Designing an antibody Fv against a Nostocaceae leucine-rich repeat protein

The target is a leucine-rich repeat domain-containing protein from Nostocaceae: MANTPQHFLEKIREAKEKQLKELDLSRDWLGDDKEKLTDIPTEVFELEWLKVLNLSGNILTTLPEAITRLQHLTTLYLSDN

The starting Fv, with heavy (HC) and light (LC) chains each numbered sequentially: VH: EVQLVESGGGLIQPGGSLRLSCAASGFTFSSYDMSWVRQAPGKGLEWVSVILNVGLPFYADSVKGRFTISRDNSKNTLYLQMSSLRAEDTAVYYCARVDNQKFDYWGQGTMVTVSS VL: DIQMTQSPFTLSASVGDRVTITCRASQSIRRHLNWYQQKPGKAPKLLIYAASTLQSGVPSRFSGSESGTDFTLTISSLQPEDFATYYCQQGLPVPFTFGQGTKVEIK

The predicted pose of the binder on its target:
Amino acid sequence: MANTPQHFLEKIREAKEKQLKELDLSRDWLGDDKEKLTDIPTEVFELEWLKVLNLSGNILTTLPEAITRLQHLTTLYLSDN
Amino acid sequence: EVQLVESGGGLIQPGGSLRLSCAASGFTFSSYDMSWVRQAPGKGLEWVSVILNVGLPFYADSVKGRFTISRDNSKNTLYLQMSSLRAEDTAVYYCARVDNQKFDYWGQGTMVTVSS
Amino acid sequence: DIQMTQSPFTLSASVGDRVTITCRASQSIRRHLNWYQQKPGKAPKLLIYAASTLQSGVPSRFSGSESGTDFTLTISSLQPEDFATYYCQQGLPVPFTFGQGTKVEIK
């Protein structure tokens, strides 16, 4: 979506380029909502090798079915959404 | 009223397989993550597995590769397919509803005994 | 995995006593700590979530608090029906983990 804060996009690109197994997109739940995700960027679902995904402290309301593409996930943080 | 009723427990030999079921009622099943938690006789609670409402499963290391959690939202039923069973899998198996990372409703449990 | 260490494993107390049970997480879990009560032969029951919030229908003599990675369940005035085993559980990430349990025995 056009409204994804730039710092998330930079983290996603780094994870893709370096084939990182962990991706931290978490925010302080008390922080500014403008700096939080309302949706998971679709580029995250390309990272099918991920083992750890941290989405805590954002304003996500649902998980899309596309998250099932992340077949290697062993650890998921969803608290404070 | 939320109700969770487990079934399918029994006595099985090591290396065997068993499928547990949990019938859910009194809530919108498809909106909740669902979990299995077990308790060996005289021991504490051990988390086994959770399946998200979208169908993504997670497992404890002790059961990974041997157990498969699944759900049928059209039948309001949670399943646990257990294979390559070991003596240390002997436990009461509880079905639990997950709400915001907490287990707010539990079934009565079904006993699985793995013994030669 | 995040390890949850409970203490004590067993305690004996009289009706009316203040009872304190401690749970320590191996790393930060913020407030994402839940407490459960289990009576013999019964399924566990959620008491407290988010470290300090009482589940609906739970008596006010139960309370929870946190300091860093240490979490405390307190029963301010122990009643006969509080004889049970208590478990903590971290709810920050999946995989979820439980403490070993604390058995509270009433003299």
């Amino acid at each position: 979506m056009a409204n994804t804060p730039q710092h998330f996009l930079e983290k996603i690109r780094e994870a893709k380029e370096k084939q990182l197994k962990e991706l931290d997109l978490s925010r302080d739940w008390l922080g500014d909502d403008k700096e939080k995700l309302t949706d998971i960027p679709t580029e995250v679902f390309e990272l099918e090798w991920l083992k750890v995904l941290n989405l805590s402290g954002n304003i996500l309301t649902t998980l899309p079915e596309a998250i099932t593409r992340l077949q290697h996930l062993t650890t998921l943080y969803l608290s404070d959404n | 009223e939320v109700q969770l009723v487990e079934s399918g427990g029994g006595l099985i030999q090591p290396g065997g397989s068993l499928r547990l079921s949990c019938a859910a009622s009194g809530f919108t099943f498809s909106s909740y993550d669902m979990s299995w938690v077990r308790q060996a006789p005289g021991k504490g609670l051990e988390w086994v597995s959770v399946i998200l409402n979208v169908g993504l499963p997670f497992y404890a290391d002790s059961v990974k590769g041997r157990f498969t959690i699944s759900r049928d939202n059209s039948k309001n039923t949670l399943y646990l397919q257990m294979s390559s069973l070991r003596a240390e899998d002997t436990a009461v198996y509880y079905c639990a509803r997950v709400d915001n990372q907490k287990f707010d409703y539990w079934g009565q449990g079904t006993m699985v005994t793995v013994s030669s | 995995d995040i390890q949850m260490t409970q203490s004590p494993f067993t305690l004996s107390a009289s009706v009316g006593d203040r009872v304190t049970i401690t749970c320590r997480a191996s790393q930060s879990i913020r407030r994402h700590l839940n407490w459960y009560q289990q009576k013999p032969g019964k399924a566990p029951k959620l008491l407290i979530y988010a470290a300090s919030t009482l589940q609906s229908g739970v008596p006010s003599r139960f309370s929870g608090s946190e300091s860093g990675t240490d979490f405390t369940l307190t029963i301010s005035s122990l009643q006969p029906e509080d004889f049970a085993t208590y478990y903590c559980q971290q709810g920050l990430p999946v995989p979820f983990t439980f403490g070993q349990g604390t058995k509270v025995e009433i003299k």

All structures here are computed, so every effect on binding is a prediction rather than a measurement.

HC Leu52 in CDR-H2 grazes target Leu63 and Leu76, while LC Leu92 in CDR-L3 rests on target Tyr77 and makes a backbone hydrogen bond to Ser79. How would binding shift with HC L52F + LC L92V?

Result: It would likely weaken, so the starting design remains the baseline. HC Phe52 meets target Leu63 and Leu78, and LC Val92 keeps target Tyr77, but LC positions 91 and 92 both lose their hydrogen bonds to target Ser79. That loss may outweigh the added packing.

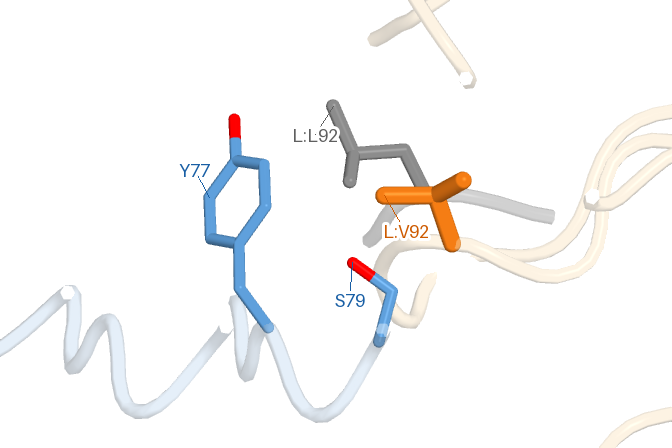
LC L92V beside target Tyr77 and Ser79, with the old side chain gray, the new one orange and target residues blue. Dashes in these pictures mark polar contacts in a single prediction; only those that persist from model to model count as bonds in the text.

LC His32 in CDR-L1 contacts target Ser79 and hydrogen-bonds to Asp80, and LC Pro93 lies against target Tyr77. If LC H32D + LC P93D were the only difference from the baseline, would binding remain the same?

Result: No, it is predicted to fall sharply. No reliable bound structure emerges. Two new carboxylates, one near target Asp80, plausibly bring repulsion and a desolvation cost.

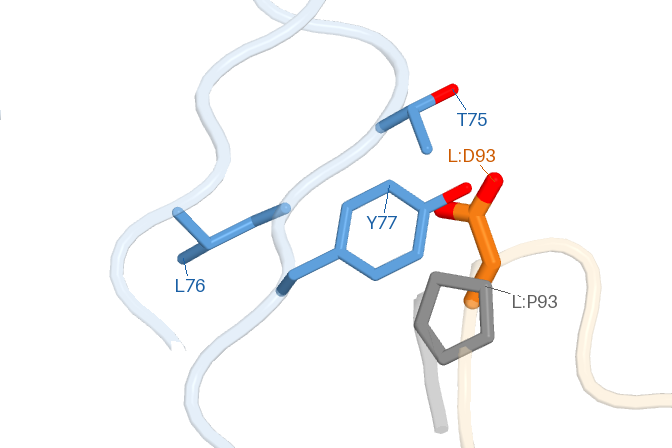
LC P93D laid onto the baseline pose, near target Thr75, Leu76 and Tyr77.

LC Arg31 leans on target Trp29 and forms a salt bridge with Asp80, while the LC Gly91 backbone hydrogen-bonds to target Ser79. Is the LC R31L + LC G91P variant a stronger binder?

Result: No, it is predicted to be far weaker, and its placement is uncertain. Leucine cannot form a salt bridge, and proline may force a different backbone shape on CDR-L3.

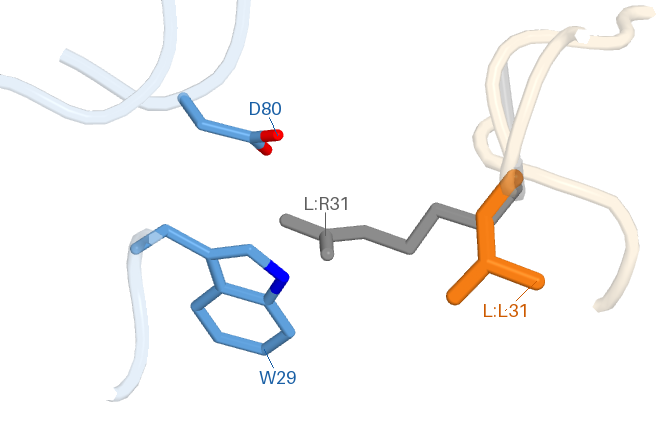
LC R31L overlaid on the baseline pose, with target Trp29 and Asp80.

Consider again HC Leu52, just reaching target Leu63 and Leu76, and LC Arg31, engaging target Trp29 and Asp80. Would HC L52P + LC R31H make a stronger or a weaker candidate?

Result: Much weaker, the prediction suggests, with no settled binding arrangement. Histidine, shorter and mostly neutral, is probably a poor substitute for arginine, and proline could distort CDR-H2.

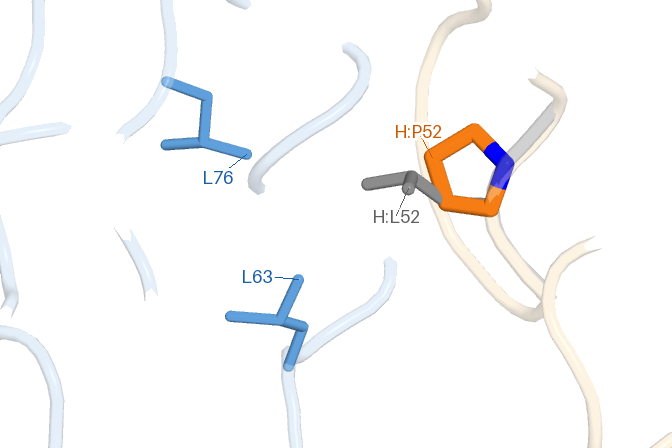
HC L52P placed on the baseline pose, with target Leu63 and Leu76.

HC Phe58 in CDR-H2 covers target Leu73, Thr74 and Leu76, and LC Leu92 engages target Tyr77 and Ser79. How would binding shift with HC F58L + LC L92A?

Result: It is expected to stay about the same, and the baseline is kept. HC Leu58 covers the same residues, suggesting that an aromatic ring is optional there. LC Ala92 only brushes the target and LC Gly91 loses its hydrogen bond; the contacts do not explain why this costs so little.

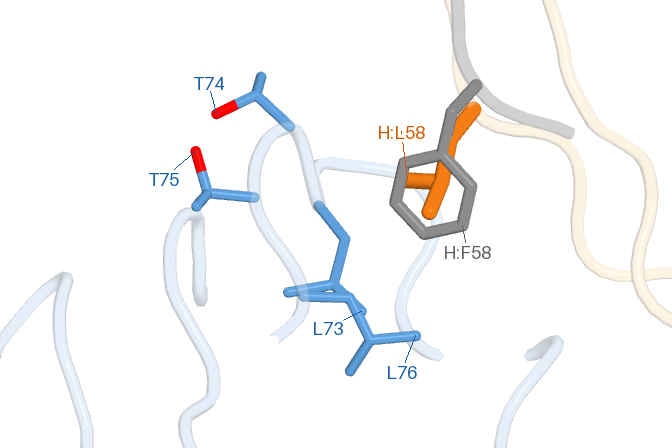
HC F58L against target Leu73, Thr74, Thr75 and Leu76.

Return to LC His32, on target Ser79 and Asp80, and LC Pro93, on target Tyr77. With LC H32N + LC P93G as the only difference, would binding remain the same?

Result: No, predicted binding increases, and this variant becomes the baseline. LC Asn32 hydrogen-bonds to both target Ser79 and Asp80. LC Gly93 makes little contact, but LC Leu92 now bonds backbone to backbone with target Leu78 and Ser79, replacing the earlier bonds from LC positions 91 and 92. HC Val54 also gains contact with target Thr68. Glycine may let the loop align better, though either change could be responsible.

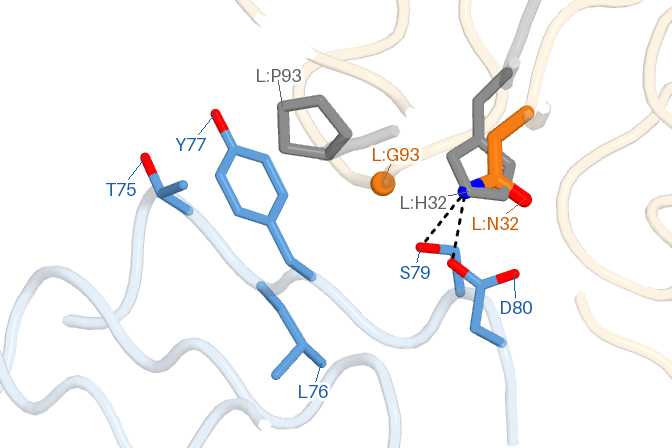
LC H32N + LC P93G with target Tyr77, Ser79, Asp80 and their neighbors.

HC Val54 in CDR-H2 sits against target Glu65 and Thr68, and HC Phe58 against target Leu73, Thr74 and Leu76. Is the HC V54R + HC F58S variant a stronger binder?

Result: No, its computed binding is far weaker, without a dependable pose. Serine probably gives up the hydrophobic cover that phenylalanine or leucine provides, and arginine may be too bulky despite the nearby glutamate.

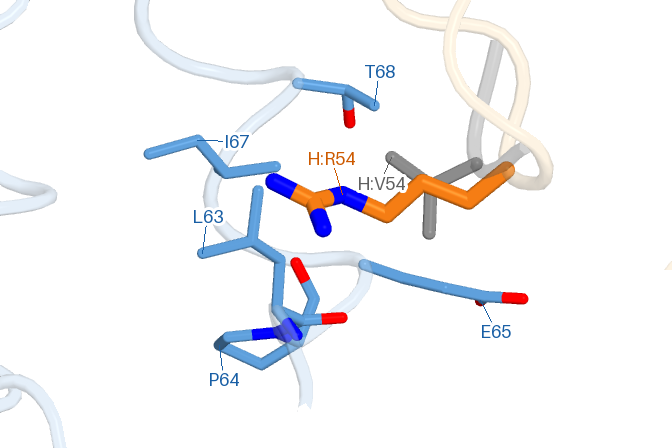
HC V54R superimposed on the baseline pose, near target Glu65, Ile67 and Thr68.

HC Leu52 still skims target Leu63 and Leu76, and LC Gly91 now scarcely reaches target Ser79. Would HC L52R + LC G91N make a stronger or a weaker candidate?

Result: Far weaker, by prediction, and no convincing complex forms. A charge beside two leucines is likely unfavorable, and LC position 91 may need the small size or flexibility of glycine.

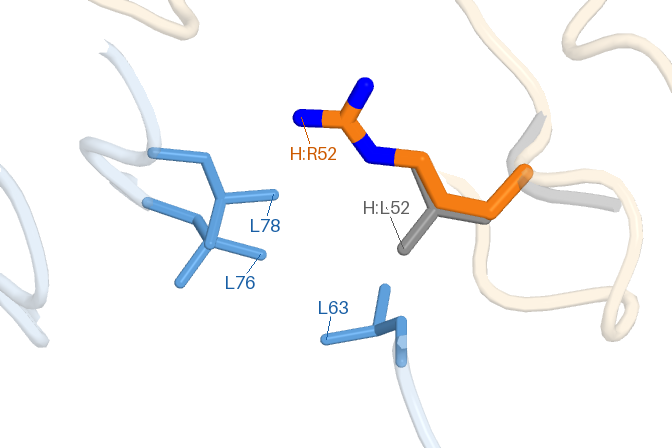
HC L52R with target Leu63, Leu76 and Leu78.

HC Gln101 in CDR-H3 rests on target Leu78, while LC Gly93 lightly touches target Leu76 and Tyr77. How would binding shift with HC Q101R + LC G93A?

Result: It is predicted to strengthen, and both changes join the baseline. HC Arg101 keeps the packing and adds a hydrogen bond to the target Ser79 backbone, while LC Ala93 restores packing on target Tyr77. Target Trp29 passes from LC Arg31 to LC Arg30, and LC Asn32 lets go of target Ser79. Together, arginine's reach and alanine's methyl group seem to outweigh that loss.

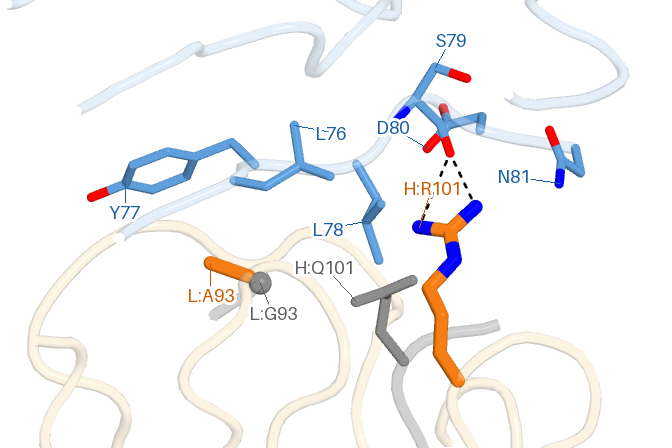
HC Q101R + LC G93A along the target stretch from Leu76 to Asn81.

HC Val54 contacts target Glu65 and Thr68, and LC Ala93 contacts target Tyr77. If HC V54L + LC A93L were the only difference, would binding remain the same?

Result: No, a large decrease is expected. The variant cannot be placed with confidence. Both side chains grow, so crowding at either site is a reasonable guess.

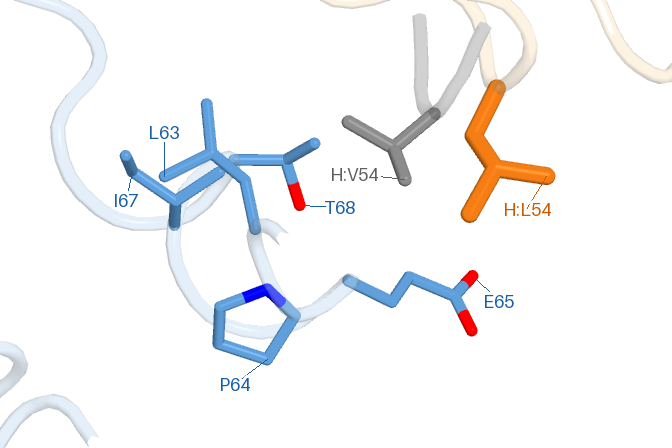
HC V54L laid onto the baseline pose, near target Glu65, Ile67 and Thr68.

LC Arg30 lies on target Trp29 and forms a salt bridge with Asp80, while HC Val54 remains on target Glu65 and Thr68. Is the HC V54F + LC R30L variant a stronger binder?

Result: No, it is modelled as much weaker, with no trustworthy pose. Leucine removes the charge pairing, and phenylalanine may overfill the space beside the target helix.

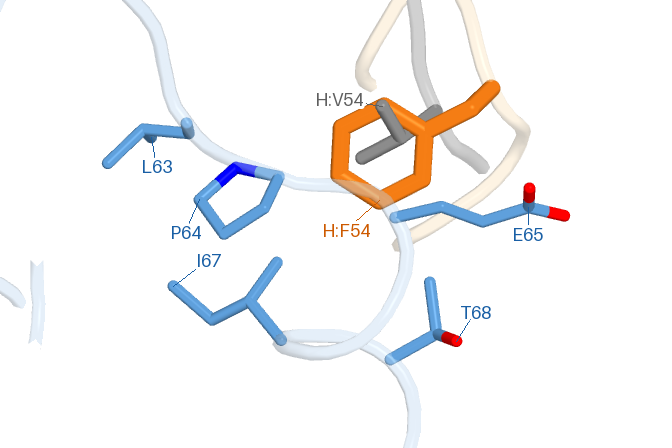
HC V54F overlaid on the baseline pose, near target Glu65, Ile67 and Thr68.

HC Leu52 now grazes only target Leu63, and LC Ile29 in CDR-L1 just reaches target Trp29. Would HC L52I + LC I29G make a stronger or a weaker candidate?

Result: Much weaker, according to the prediction. HC Ile52 keeps the faint contact, and LC Gly29 has no steady one. The salt bridge to target Asp80 moves from LC Arg30 to LC Arg31, and the HC Arg101 hydrogen bond moves from target Ser79 to Leu78. These swaps hardly explain so large a drop; perhaps LC Ile29 supports its loop from within.

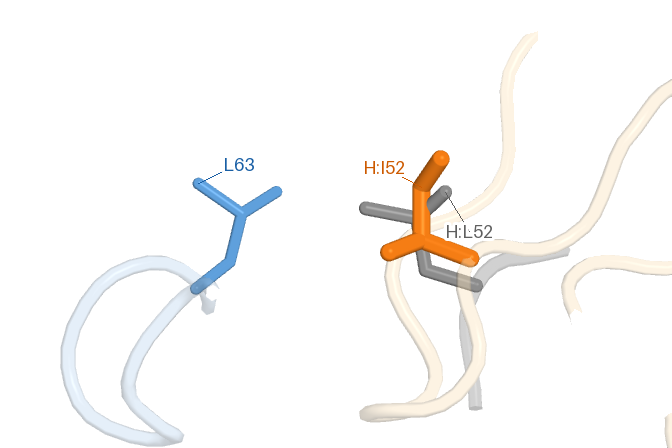
HC L52I beside target Leu63.

HC Leu56 in CDR-H2 nestles against target Ile67 and Thr68, while LC Leu92 lies on target Tyr77 and pairs with the Leu78 backbone. How would binding shift with HC L56I + LC L92F?

Result: It is expected to weaken greatly, leaving the bound geometry unresolved. Both sites stay hydrophobic, which points to shape: branching nearer the backbone or a bulky ring may fit poorly.

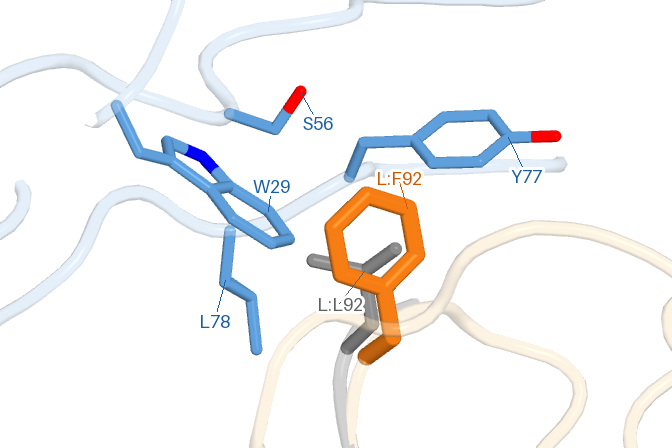
LC L92F placed on the baseline pose, among target Trp29, Ser56, Tyr77 and Leu78.

LC Leu92 holds target Tyr77 and Leu78, and LC Phe96 in the same loop presses on target Leu78. If LC L92N + LC F96W were the only difference, would binding remain the same?

Result: No, computed binding drops steeply, and no clear pose appears. Asparagine may pack poorly against the tyrosine ring, and tryptophan may be too large for its site.

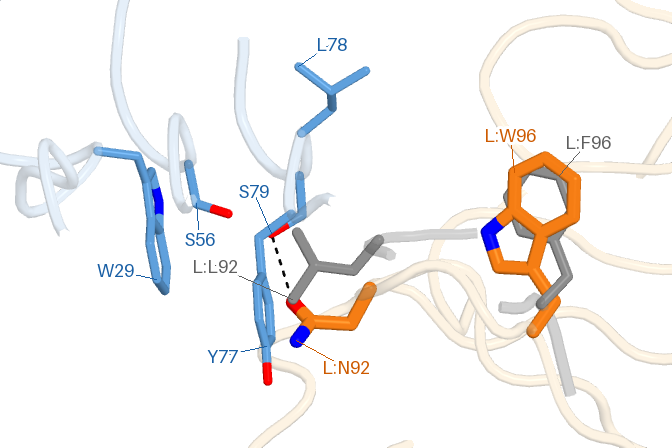
LC L92N + LC F96W with target Trp29, Ser56, Tyr77, Leu78 and Ser79.

HC Asn100 in CDR-H3 brushes target Asn81, and LC Leu92 still engages target Tyr77 and Leu78. Is the HC N100Y + LC L92D variant a stronger binder?

Result: No, it is predicted to be far weaker, with no reliable placement. Burying aspartate against target Tyr77 is probably costly, although the larger tyrosine at HC position 100 could also contribute.

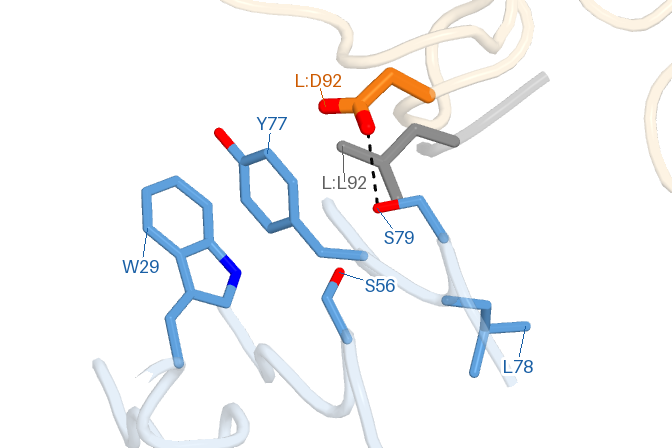
LC L92D superimposed on the baseline pose, near target Trp29, Tyr77 and Leu78.

The best design carries HC Q101R + LC H32N + LC P93A. It has a confidently modelled interface and is predicted to bind far better than the start.

Its sequence: VH: EVQLVESGGGLIQPGGSLRLSCAASGFTFSSYDMSWVRQAPGKGLEWVSVILNVGLPFYADSVKGRFTISRDNSKNTLYLQMSSLRAEDTAVYYCARVDNRKFDYWGQGTMVTVSS VL: DIQMTQSPFTLSASVGDRVTITCRASQSIRRNLNWYQQKPGKAPKLLIYAASTLQSGVPSRFSGSESGTDFTLTISSLQPEDFATYYCQQGLAVPFTFGQGTKVEIK

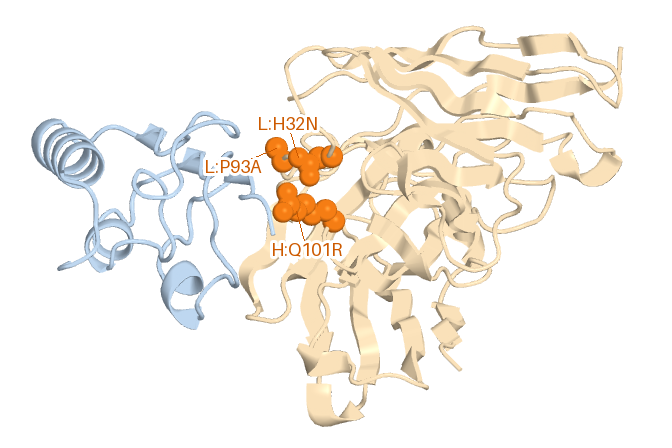
The final complex, with the target pale blue, the binder pale orange and side chains that differ from the start as orange spheres.

So what does this target want? The predictions favor a binder that follows the target strand and loop from Thr75 to Asp80. LC Val94 and Leu92 pair with the backbones of target Leu76 and Leu78, while nonpolar LC Leu92, Ala93, Pro95 and Phe96 cover target Thr75, Tyr77 and Leu78. Long, basic side chains suit the loop: HC Arg101 reaches target Leu78 and Ser79, and LC Arg30 pairs with target Asp80 while resting on Trp29. Neutral, polar asparagine suits LC position 32. In CDR-H2, the predictions favor compact Val54 and aliphatic Leu56 against the target helix, with phenylalanine or leucine at HC position 58.

Because changes come in pairs, the warnings about single positions are inferences. The predictions argue against enlarging HC Val54, placing serine at HC position 58, adding acids at LC positions 32, 92 or 93, removing the CDR-L1 arginines, and crowding CDR-L3. They also favor keeping HC Leu52, LC Ile29 and LC Gly91, since a residue with little target contact may still help hold the interface in shape.